Researcher: This site on a Streptomyces zinc-ribbon domain-containing protein mixes hydrophobic side chains with arginines and stretches of loop. How does a nanobody cover such a surface without burying polar groups unpaired?

The target sequence is: MGYELRAQYAEGASPSSAGPLLEIWHMTEEGETQALCGRRLDPAAWTQPSTAWGTPAADPFCRECGVRYLRMGVG

The starting nanobody is: EVQLVESGGGLVQPGRSLTLSCAASGFTISYRFMGWYRQAPGKQRELVAAIFGKIQDTADSVKGRFTISRDNAKNSIYLQMNSLRPEDTALYYCAAKDPGTGRYQYWGQGTQVTVSS

Predicted structure:
Amino acid sequence: MGYELRAQYAEGASPSSAGPLLEIWHMTEEGETQALCGRRLDPAAWTQPSTAWGTPAADPFCRECGVRYLRMGVG
Amino acid sequence: EVQLVESGGGLVQPGRSLTLSCAASGFTISYRFMGWYRQAPGKQRELVAAIFGKIQDTADSVKGRFTISRDNAKNSIYLQMNSLRPEDTALYYCAAKDPGTGRYQYWGQGTQVTVSS
Repeated sequence: MGYELRAQYAEGASPSSAGPLLEIWHMTEEGETQALCGRRLDPAAWTQPSTAWGTPAADPFCRECGVRYLRMGVG
Repeated sequence: EVQLVESGGGLVQPGRSLTLSCAASGFTISYRFMGWYRQAPGKQRELVAAIFGKIQDTADSVKGRFTISRDNAKNSIYLQMNSLRPEDTALYYCAAKDPGTGRYQYWGQGTQVTVSS
């Protein structure tokens, strides 16, 4: 059970629109379309491995997802 | 072998400052979710502050008094604790996430901070 990043596109954009504008990266469980922050994301949106988080490839990123993830996994 | 080693704890008077350090070995901290947790007697372990890339999270109870920072060159994170209060007395732990599992798998042994008159 891992995590991945999923794109949110700018208002009204989609992967099929001409030149979709990336708004922000979110974190989800792998295969899920609901982000840790609760936002529902397009199933067809681009994804990246969770290891991209914190690198330029995943900038900008959703702060709420990051905060949620920072707190998770304390066992 | 992954290790986290905390230092800088001690006994201090209320209102004073301390800086905690956590030196990491066996991995580079640059792209890791890392943080400081504390546990007081009879309480559950709680987040104090955490850092990853451009984001930080600081517990409300210490916001404005504690600051987390990172030095990638020294492979270390720090906790600056100002205006210490008796309720900050706890064992403070450094922790790091495993990127694959999303769990805090790596923990130091802790450094005791005691704030007392």

Modeller: The structures and binding outcomes here are all predictions, with no measurements behind them. Numbering runs sequentially along each chain rather than following an antibody scheme. Each variant is built on, and compared with, the best design so far, the current lead.

Researcher: Could you check whether Arg103→Ala/Tyr104→Phe, in the binder's CDR3, gives the target a stronger partner than the starting design?

Modeller: No, a weaker one is predicted. The swaps remove a positive charge and a hydroxyl, but neither the start nor this variant has a reliable pose, so contacts cannot explain the loss.

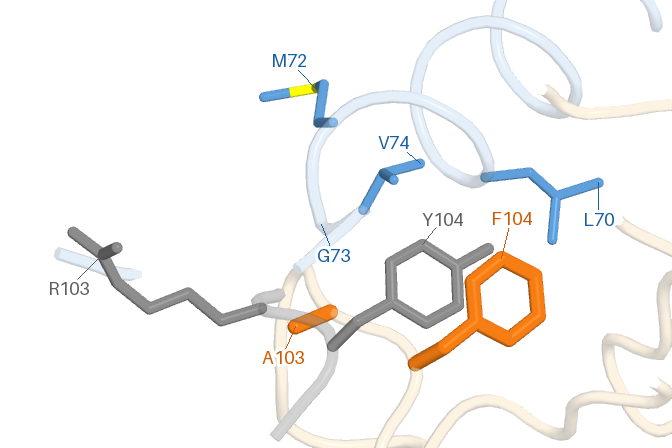
Arg103→Ala/Tyr104→Phe, with old side chains in gray, new ones in orange and target Leu70, Met72, Gly73 and Val74 in blue. Here and below, any dashes link polar atoms that lie close in one sampled model; only those that persist from model to model count as bonds in the text.

Researcher: Does Tyr31→Thr/Lys97→Leu, in CDR1 and CDR3, improve or worsen binding?

Modeller: It worsens predicted binding. An aromatic ring and an amine go together, and with the placement still uncertain, neither can be singled out.

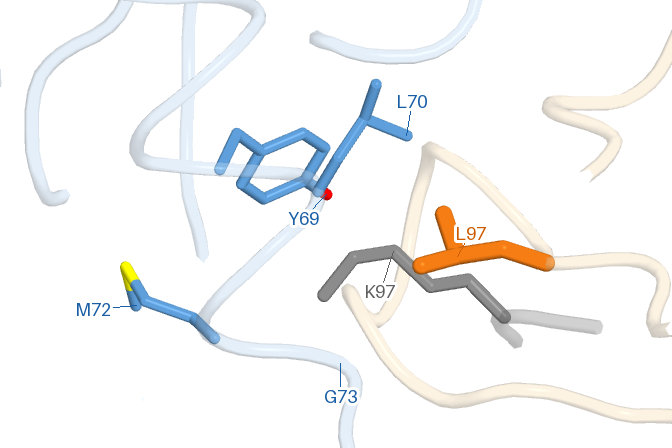
Lys97→Leu with target Tyr69, Leu70, Met72 and Gly73.

Researcher: Is the Ile55→Asp/Lys97→Tyr variant, altered in CDR2 and CDR3, a stronger binder?

Modeller: No, it is modelled as weaker. A hydrophobic side chain becomes acidic and a basic one aromatic, but no trustworthy structure shows which matters.

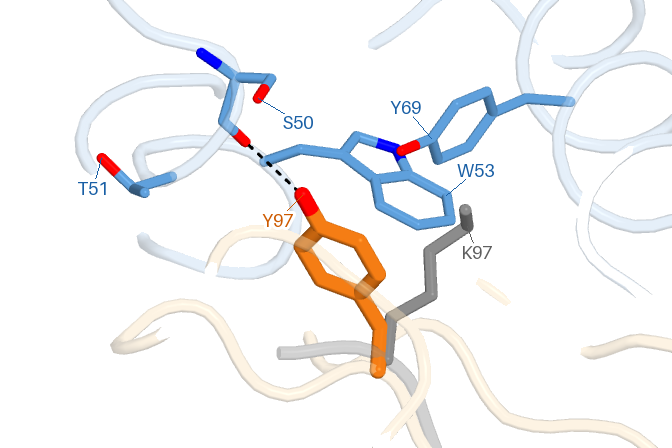
Lys97→Tyr, with the old binder laid onto the new pose, and target Ser50, Thr51, Trp53 and Tyr69.

Researcher: Does Thr101→Asp, adding a negative charge to CDR3, push affinity up or down?

Modeller: Neither direction, the prediction suggests, and the pose remains unsettled.

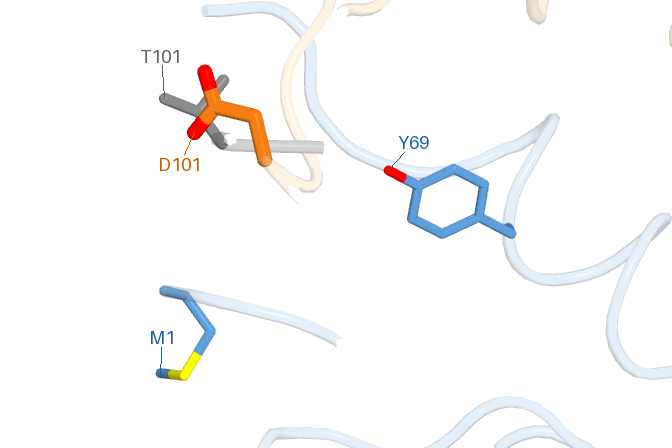
Thr101→Asp with target Met1 and Tyr69.

Researcher: Would Asp57→Val/Lys97→Arg, in CDR2 and CDR3, make the binder better?

Modeller: Probably not; it is computed to be worse. One swap removes an acid and the other enlarges a cation, with no dependable contacts to interpret. The starting design remains the current lead.

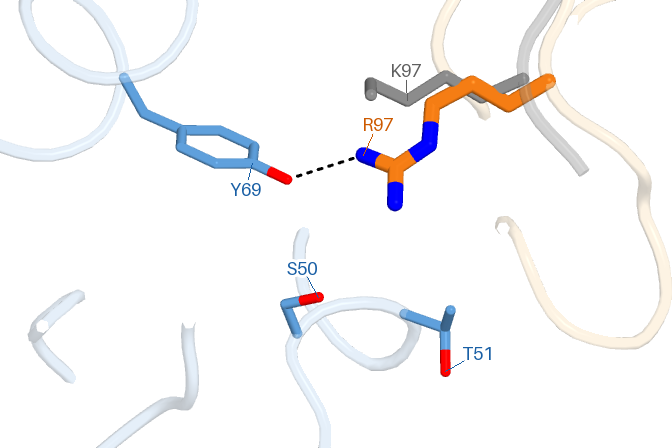
Lys97→Arg, with the old binder laid onto the new pose, and target Ser50, Thr51 and Tyr69.

Researcher: Does Phe33→Val, in CDR1, give the target a stronger partner?

Modeller: Yes, a stronger one is predicted. A well-defined pose now appears, with Val33 resting against target Tyr69 and Leu70 on a helix. Perhaps the phenyl ring is too bulky there, while valine stays hydrophobic and lets the surfaces meet. This becomes the current lead.

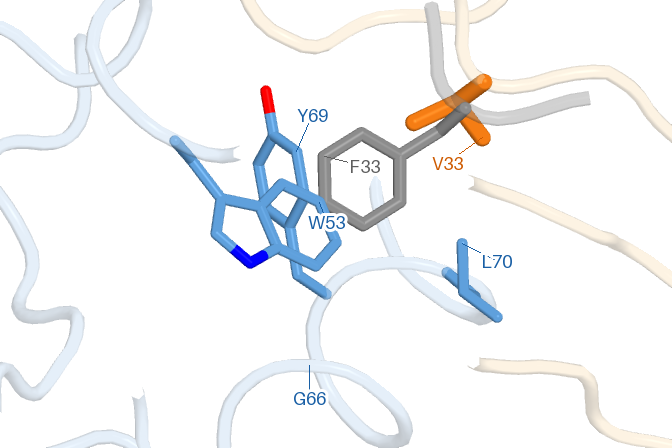
Phe33→Val with target Trp53, Gly66, Tyr69 and Leu70.

Researcher: In that pose, binder Lys97 lies along target Tyr69 and hydrogen-bonds to the backbone of Tyr69 and Met72. Does Lys97→Trp improve or worsen binding?

Modeller: It greatly worsens predicted binding, and the pose becomes unreliable. Lysine's slender chain can deliver an amine to several backbone carbonyls, which a rigid indole probably cannot imitate. The earlier losses involving leucine, tyrosine and arginine here fit that reading, though each includes a second swap.

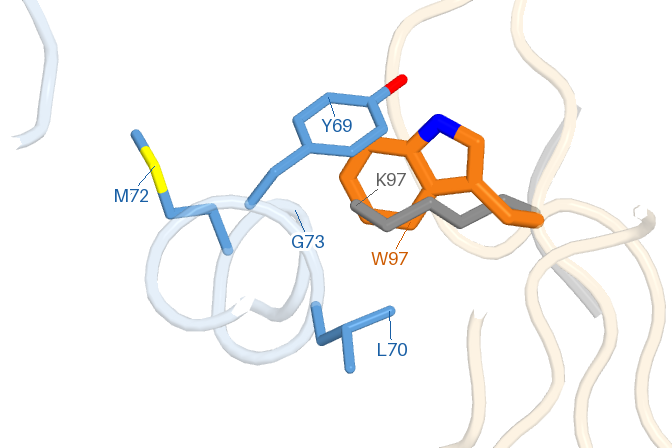
Lys97→Trp laid onto the earlier pose, with target Tyr69, Leu70, Met72 and Gly73.

Researcher: In CDR2, Ala50 contacts target Leu70, while Ile55 nestles among target Trp53, Phe61, Arg63, Gly66 and Val67. Is Ala50→Arg/Ile55→Gly a stronger binder?

Modeller: No, it is predicted to be far weaker, with no convincing placement. Arginine may crowd a snug hydrophobic contact, and glycine removes a well-connected side chain. Either or both could be responsible.

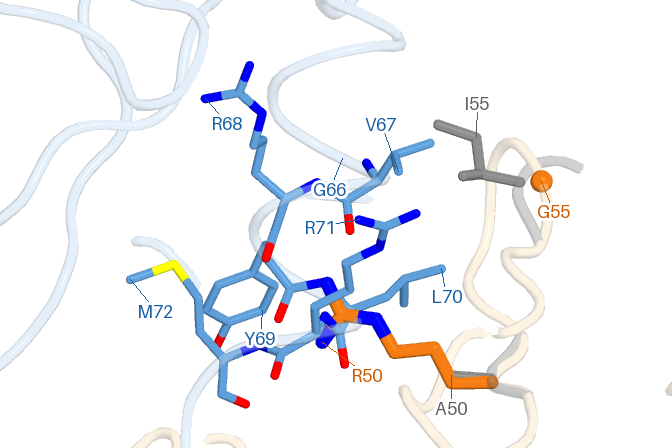
Ala50→Arg/Ile55→Gly laid onto the earlier pose, with target residues Gly66 through Met72.

Researcher: Binder Tyr104 hydrogen-bonds to target Leu70's backbone, pairs backbone to backbone with Gly73 and leans on Val74. Does Tyr104→His push affinity up or down?

Modeller: Down, in the prediction. Histidine only grazes target Gly73 and Val74, and both hydrogen bonds disappear, plausibly because it lacks tyrosine's reach. Binder Ile55 gains contact with target Leu70, but binder Arg103 leaves target Gly73, and binder Lys63 approaches the like charge of target Arg71.

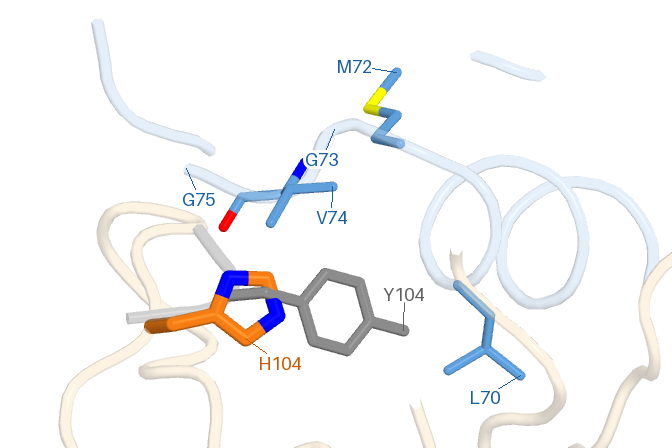
Tyr104→His with target Leu70, Met72, Gly73, Val74 and Gly75.

Researcher: Binder Asp57 touches target Val67 and Arg71, forming a salt bridge with the latter. Would Asp57→Val alone make the binder better?

Modeller: Probably, yes; predicted binding improves, and the swap is kept. Val57 fits against target Val67, Leu70 and Arg71. Binder Thr58's backbone gains a hydrogen bond to that arginine, while binder Ile55 loses target Phe61. Covering this hydrophobic helix face seems worth more than the salt bridge. The earlier loss with Val57 may reflect the accompanying Arg97, or Phe33 still being present.

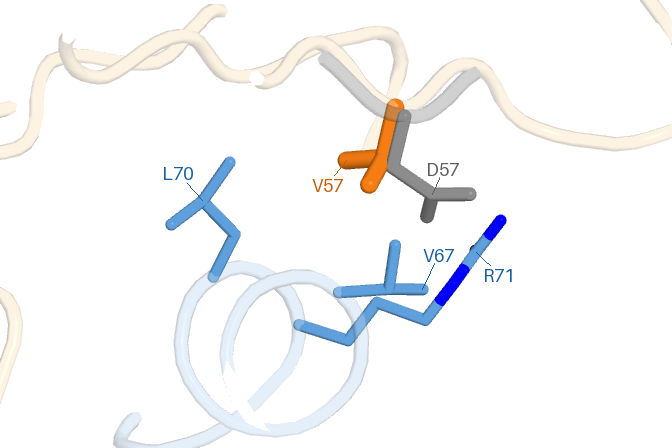
Asp57→Val with target Val67, Leu70 and Arg71.

Researcher: In CDR2, Phe52 sits against target Trp53 and Gly54, while binder Gly53 makes no consistent contact. Does Phe52→His/Gly53→Ala give the target a stronger partner?

Modeller: Yes, stronger as modelled, and both swaps carry forward. His52 stays against target Trp53 and adds a hydrogen bond to its backbone, while Ala53 brushes target Trp53 and Gly54. Binder Ile55 also picks up packing with target Trp53 and Arg63. Histidine offers a ring with polar atoms, and alanine may stiffen the loop, but their contributions cannot be separated.

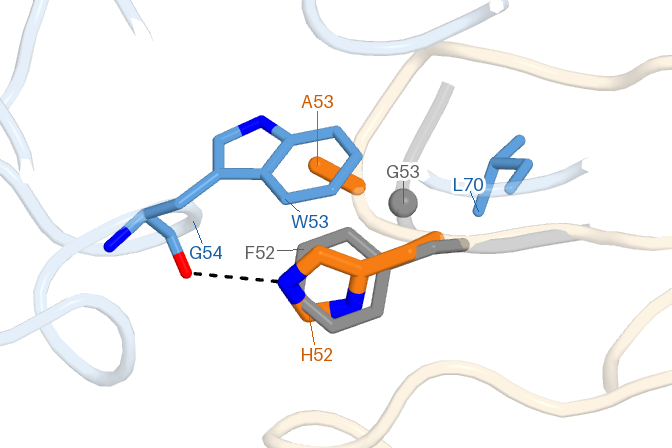
Phe52→His/Gly53→Ala with target Trp53, Gly54 and Leu70.

Researcher: Binder Val57 covers target Val67, Leu70 and Arg71, and Gly102 in CDR3 skims target Tyr3, Tyr69, Met72 and Gly73. Does Val57→Ile/Gly102→Ala improve or worsen binding?

Modeller: Neither; the prediction looks neutral. Ile57 keeps the same partners, and Ala102 settles against target Tyr3, Tyr69 and Met72. Binder Thr101 gains a backbone hydrogen bond to target Tyr69, but binder Thr58's bond and some packing elsewhere disappear. The gains and losses may cancel, and the current lead stands.

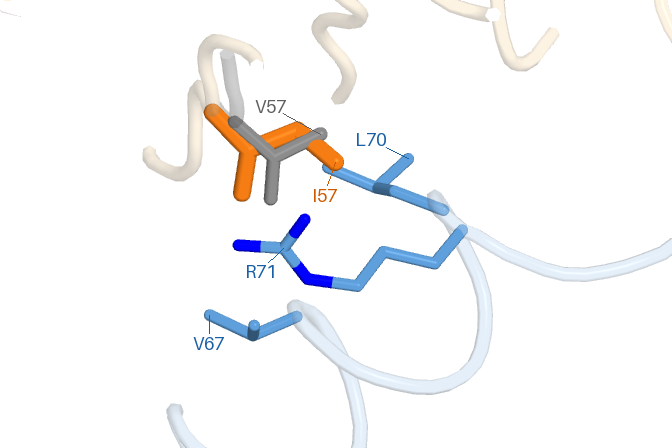
Val57→Ile with target Val67, Leu70 and Arg71.

Researcher: Binder Thr101 lightly touches target Met1 and Tyr3. Is the Thr101→Asp variant a stronger binder in this background?

Modeller: No, it is expected to bind about as well. Aspartate makes only glancing contact with target Met1, Gly2, Tyr3 and Tyr69, suggesting a peripheral position. Binder Gly102 gains a backbone hydrogen bond to target Tyr69, while binder Arg103 loses target Gly73.

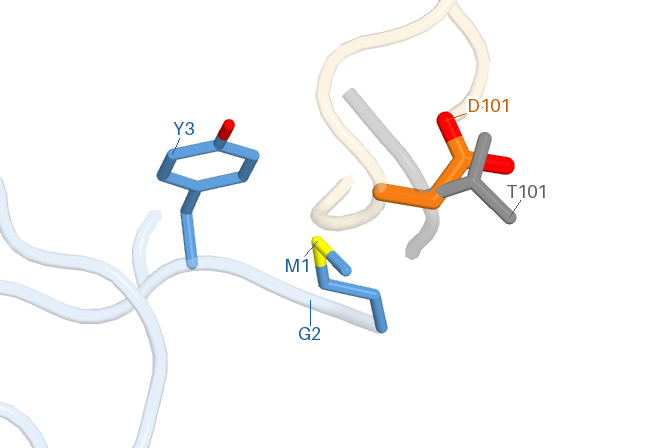
Thr101→Asp with target Met1, Gly2 and Tyr3.

Researcher: Lys54 in CDR2 just reaches target Arg63, while binder Arg103 contacts target Gly73 and hydrogen-bonds to Val74's backbone. Does Lys54→Asp/Arg103→Tyr push affinity up or down?

Modeller: Neither direction, as computed, so neither swap is adopted here. Asp54 forms a salt bridge and a backbone hydrogen bond with target Arg63. Tyr103 keeps the contact with target Gly73 but loses the bond to Val74. The contacts do not clearly explain why the new charge pair brings no net gain.

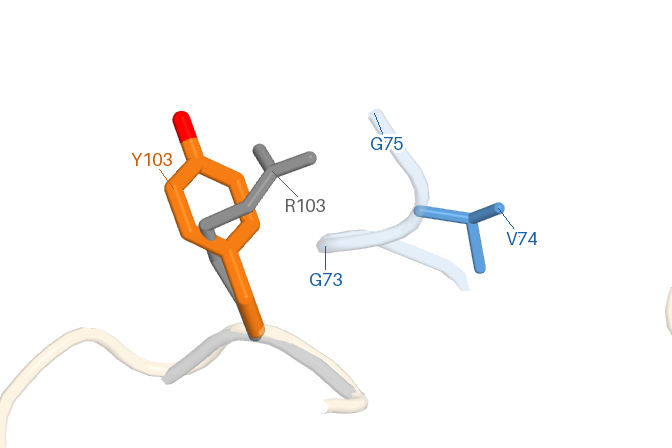
Arg103→Tyr with target Gly73, Val74 and Gly75.

Researcher: Gln56 in CDR2 has marginal contact with target Arg63 and Leu70. Would Gln56→Thr make the binder better?

Modeller: Probably not; predicted binding looks unchanged. The shorter threonine merely brushes target Leu70, so neither side chain seems to contribute much.

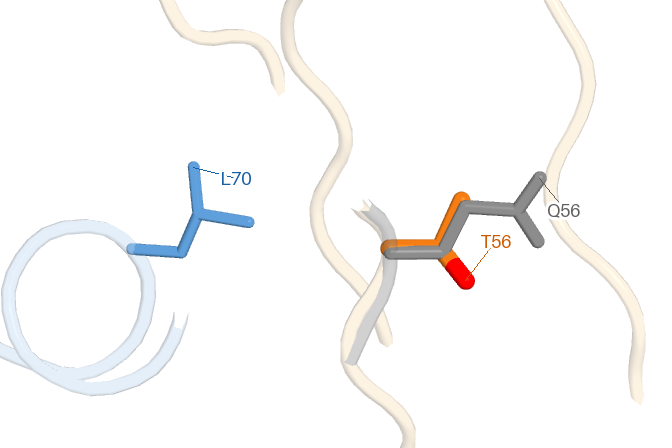
Gln56→Thr with target Leu70.

Researcher: Given binder Arg103's contacts with target Gly73 and Val74, does reversing its charge with Arg103→Glu make a stronger partner?

Modeller: No, an equivalent one is predicted. Glutamate still lies against target Gly73 but loses the hydrogen bond to Val74, which suggests that bond is dispensable.

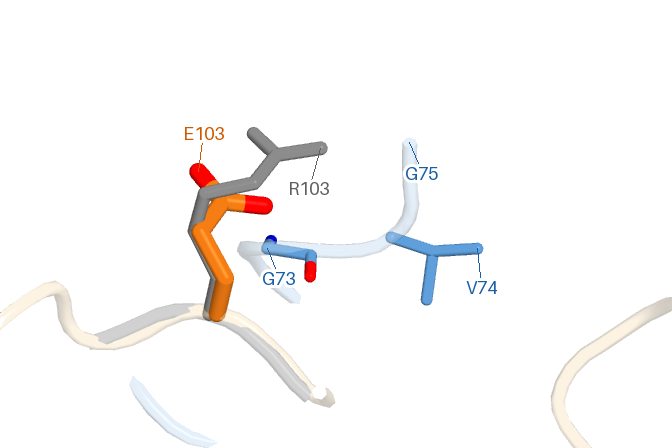
Arg103→Glu with target Gly73, Val74 and Gly75.

Researcher: Does a shorter acid in the same place, Arg103→Asp, improve or worsen binding?

Modeller: Neither; it is modelled as neutral. Aspartate also keeps only the contact with target Gly73, which apparently depends little on charge or length. The current lead retains arginine.

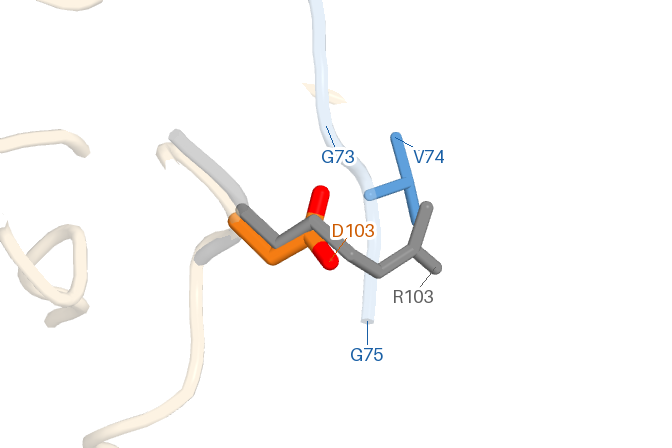
Arg103→Asp with target Gly73, Val74 and Gly75.

Researcher: Binder Lys54 grazes target Arg63, and Asp98 in CDR3 has no persistent target contact. Is Lys54→Asp/Asp98→Glu a stronger binder?

Modeller: Yes, it is predicted to be stronger, and both swaps are kept. Asp54's backbone hydrogen-bonds to target Arg63, without a salt bridge, while Glu98 still lacks a steady partner. Binder Gly102 gains a backbone hydrogen bond to target Tyr69, and binder Arg103 loses target Gly73. Removing a positive charge near an arginine may help, but Asp54 paired with Tyr103 is neutral, so neither swap earns sole credit.

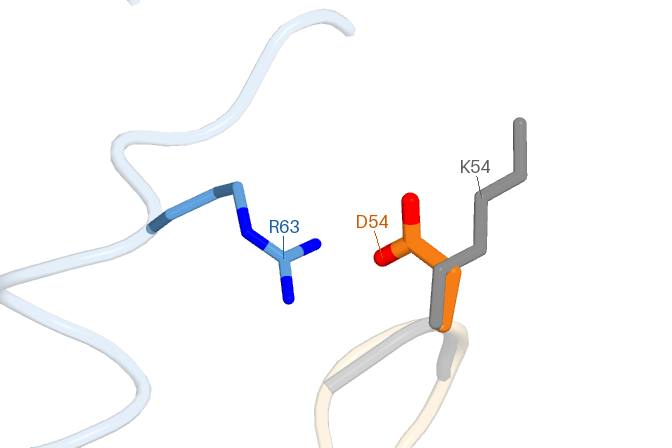
Lys54→Asp with target Arg63.

Researcher: Thr58 in CDR2 hydrogen-bonds through its backbone to target Arg71. Does Thr58→Gln push affinity up or down?

Modeller: Neither direction, by prediction, so threonine stays. Glutamine preserves the bond, presumably because it needs only the main chain. Binder Asp54 loses its bond to target Arg63 at no evident cost.

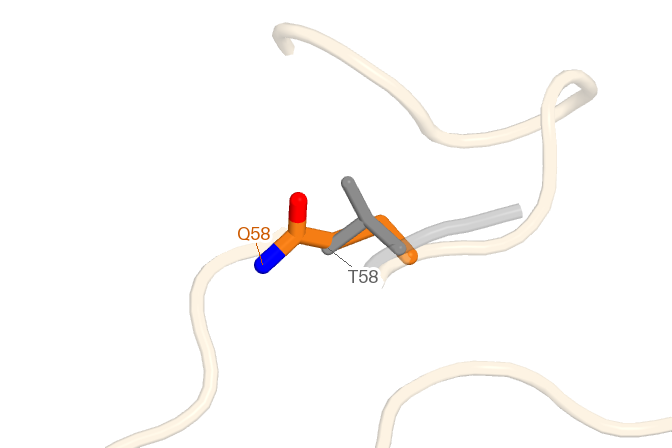
Thr58→Gln, with no target residue close enough to be drawn.

Researcher: Which design is best overall?

Modeller: The one carrying Phe33→Val/Phe52→His/Gly53→Ala/Lys54→Asp/Asp57→Val/Asp98→Glu. It is predicted to bind far better than the start, with a confidently modelled interface.

Its sequence is: EVQLVESGGGLVQPGRSLTLSCAASGFTISYRVMGWYRQAPGKQRELVAAIHADIQVTADSVKGRFTISRDNAKNSIYLQMNSLRPEDTALYYCAAKEPGTGRYQYWGQGTQVTVSS

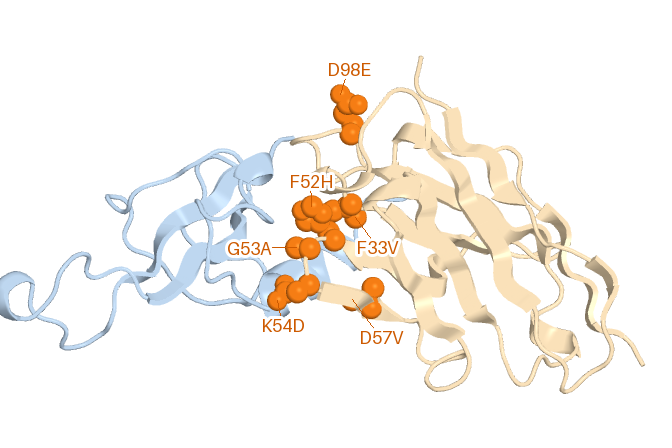
The final complex, with the target pale blue, the binder pale orange and side chains that differ from the start as orange spheres.

Researcher: What does this target want from a binder?

Modeller: The predictions favor compact hydrophobic side chains around target Leu70 and its helix, supplied by binder Val33, Ala50, Ile55 and Val57. Framework residues extend that cover, with Leu47 against target Arg71, and binder Tyr37 and Trp107 against target Val74.

Around this patch, they favor side chains that hydrogen-bond to the target's backbone: Lys97 to target Tyr69 and Met72, Tyr104 to target Leu70, and His52, introduced alongside Ala53, to target Trp53. The binder's own backbone pairs with target Tyr3, Arg63, Tyr69, Arg71 and Gly73. Binder positions 56, 58, 101 and 103 tolerate the replacements tried.

They disfavor a bulky ring at binder position 33, replacing Lys97, shortening Tyr104 to histidine, and combining arginine at 50 with glycine at 55. At 57, they prefer hydrophobic cover to an acid, even one that forms a salt bridge.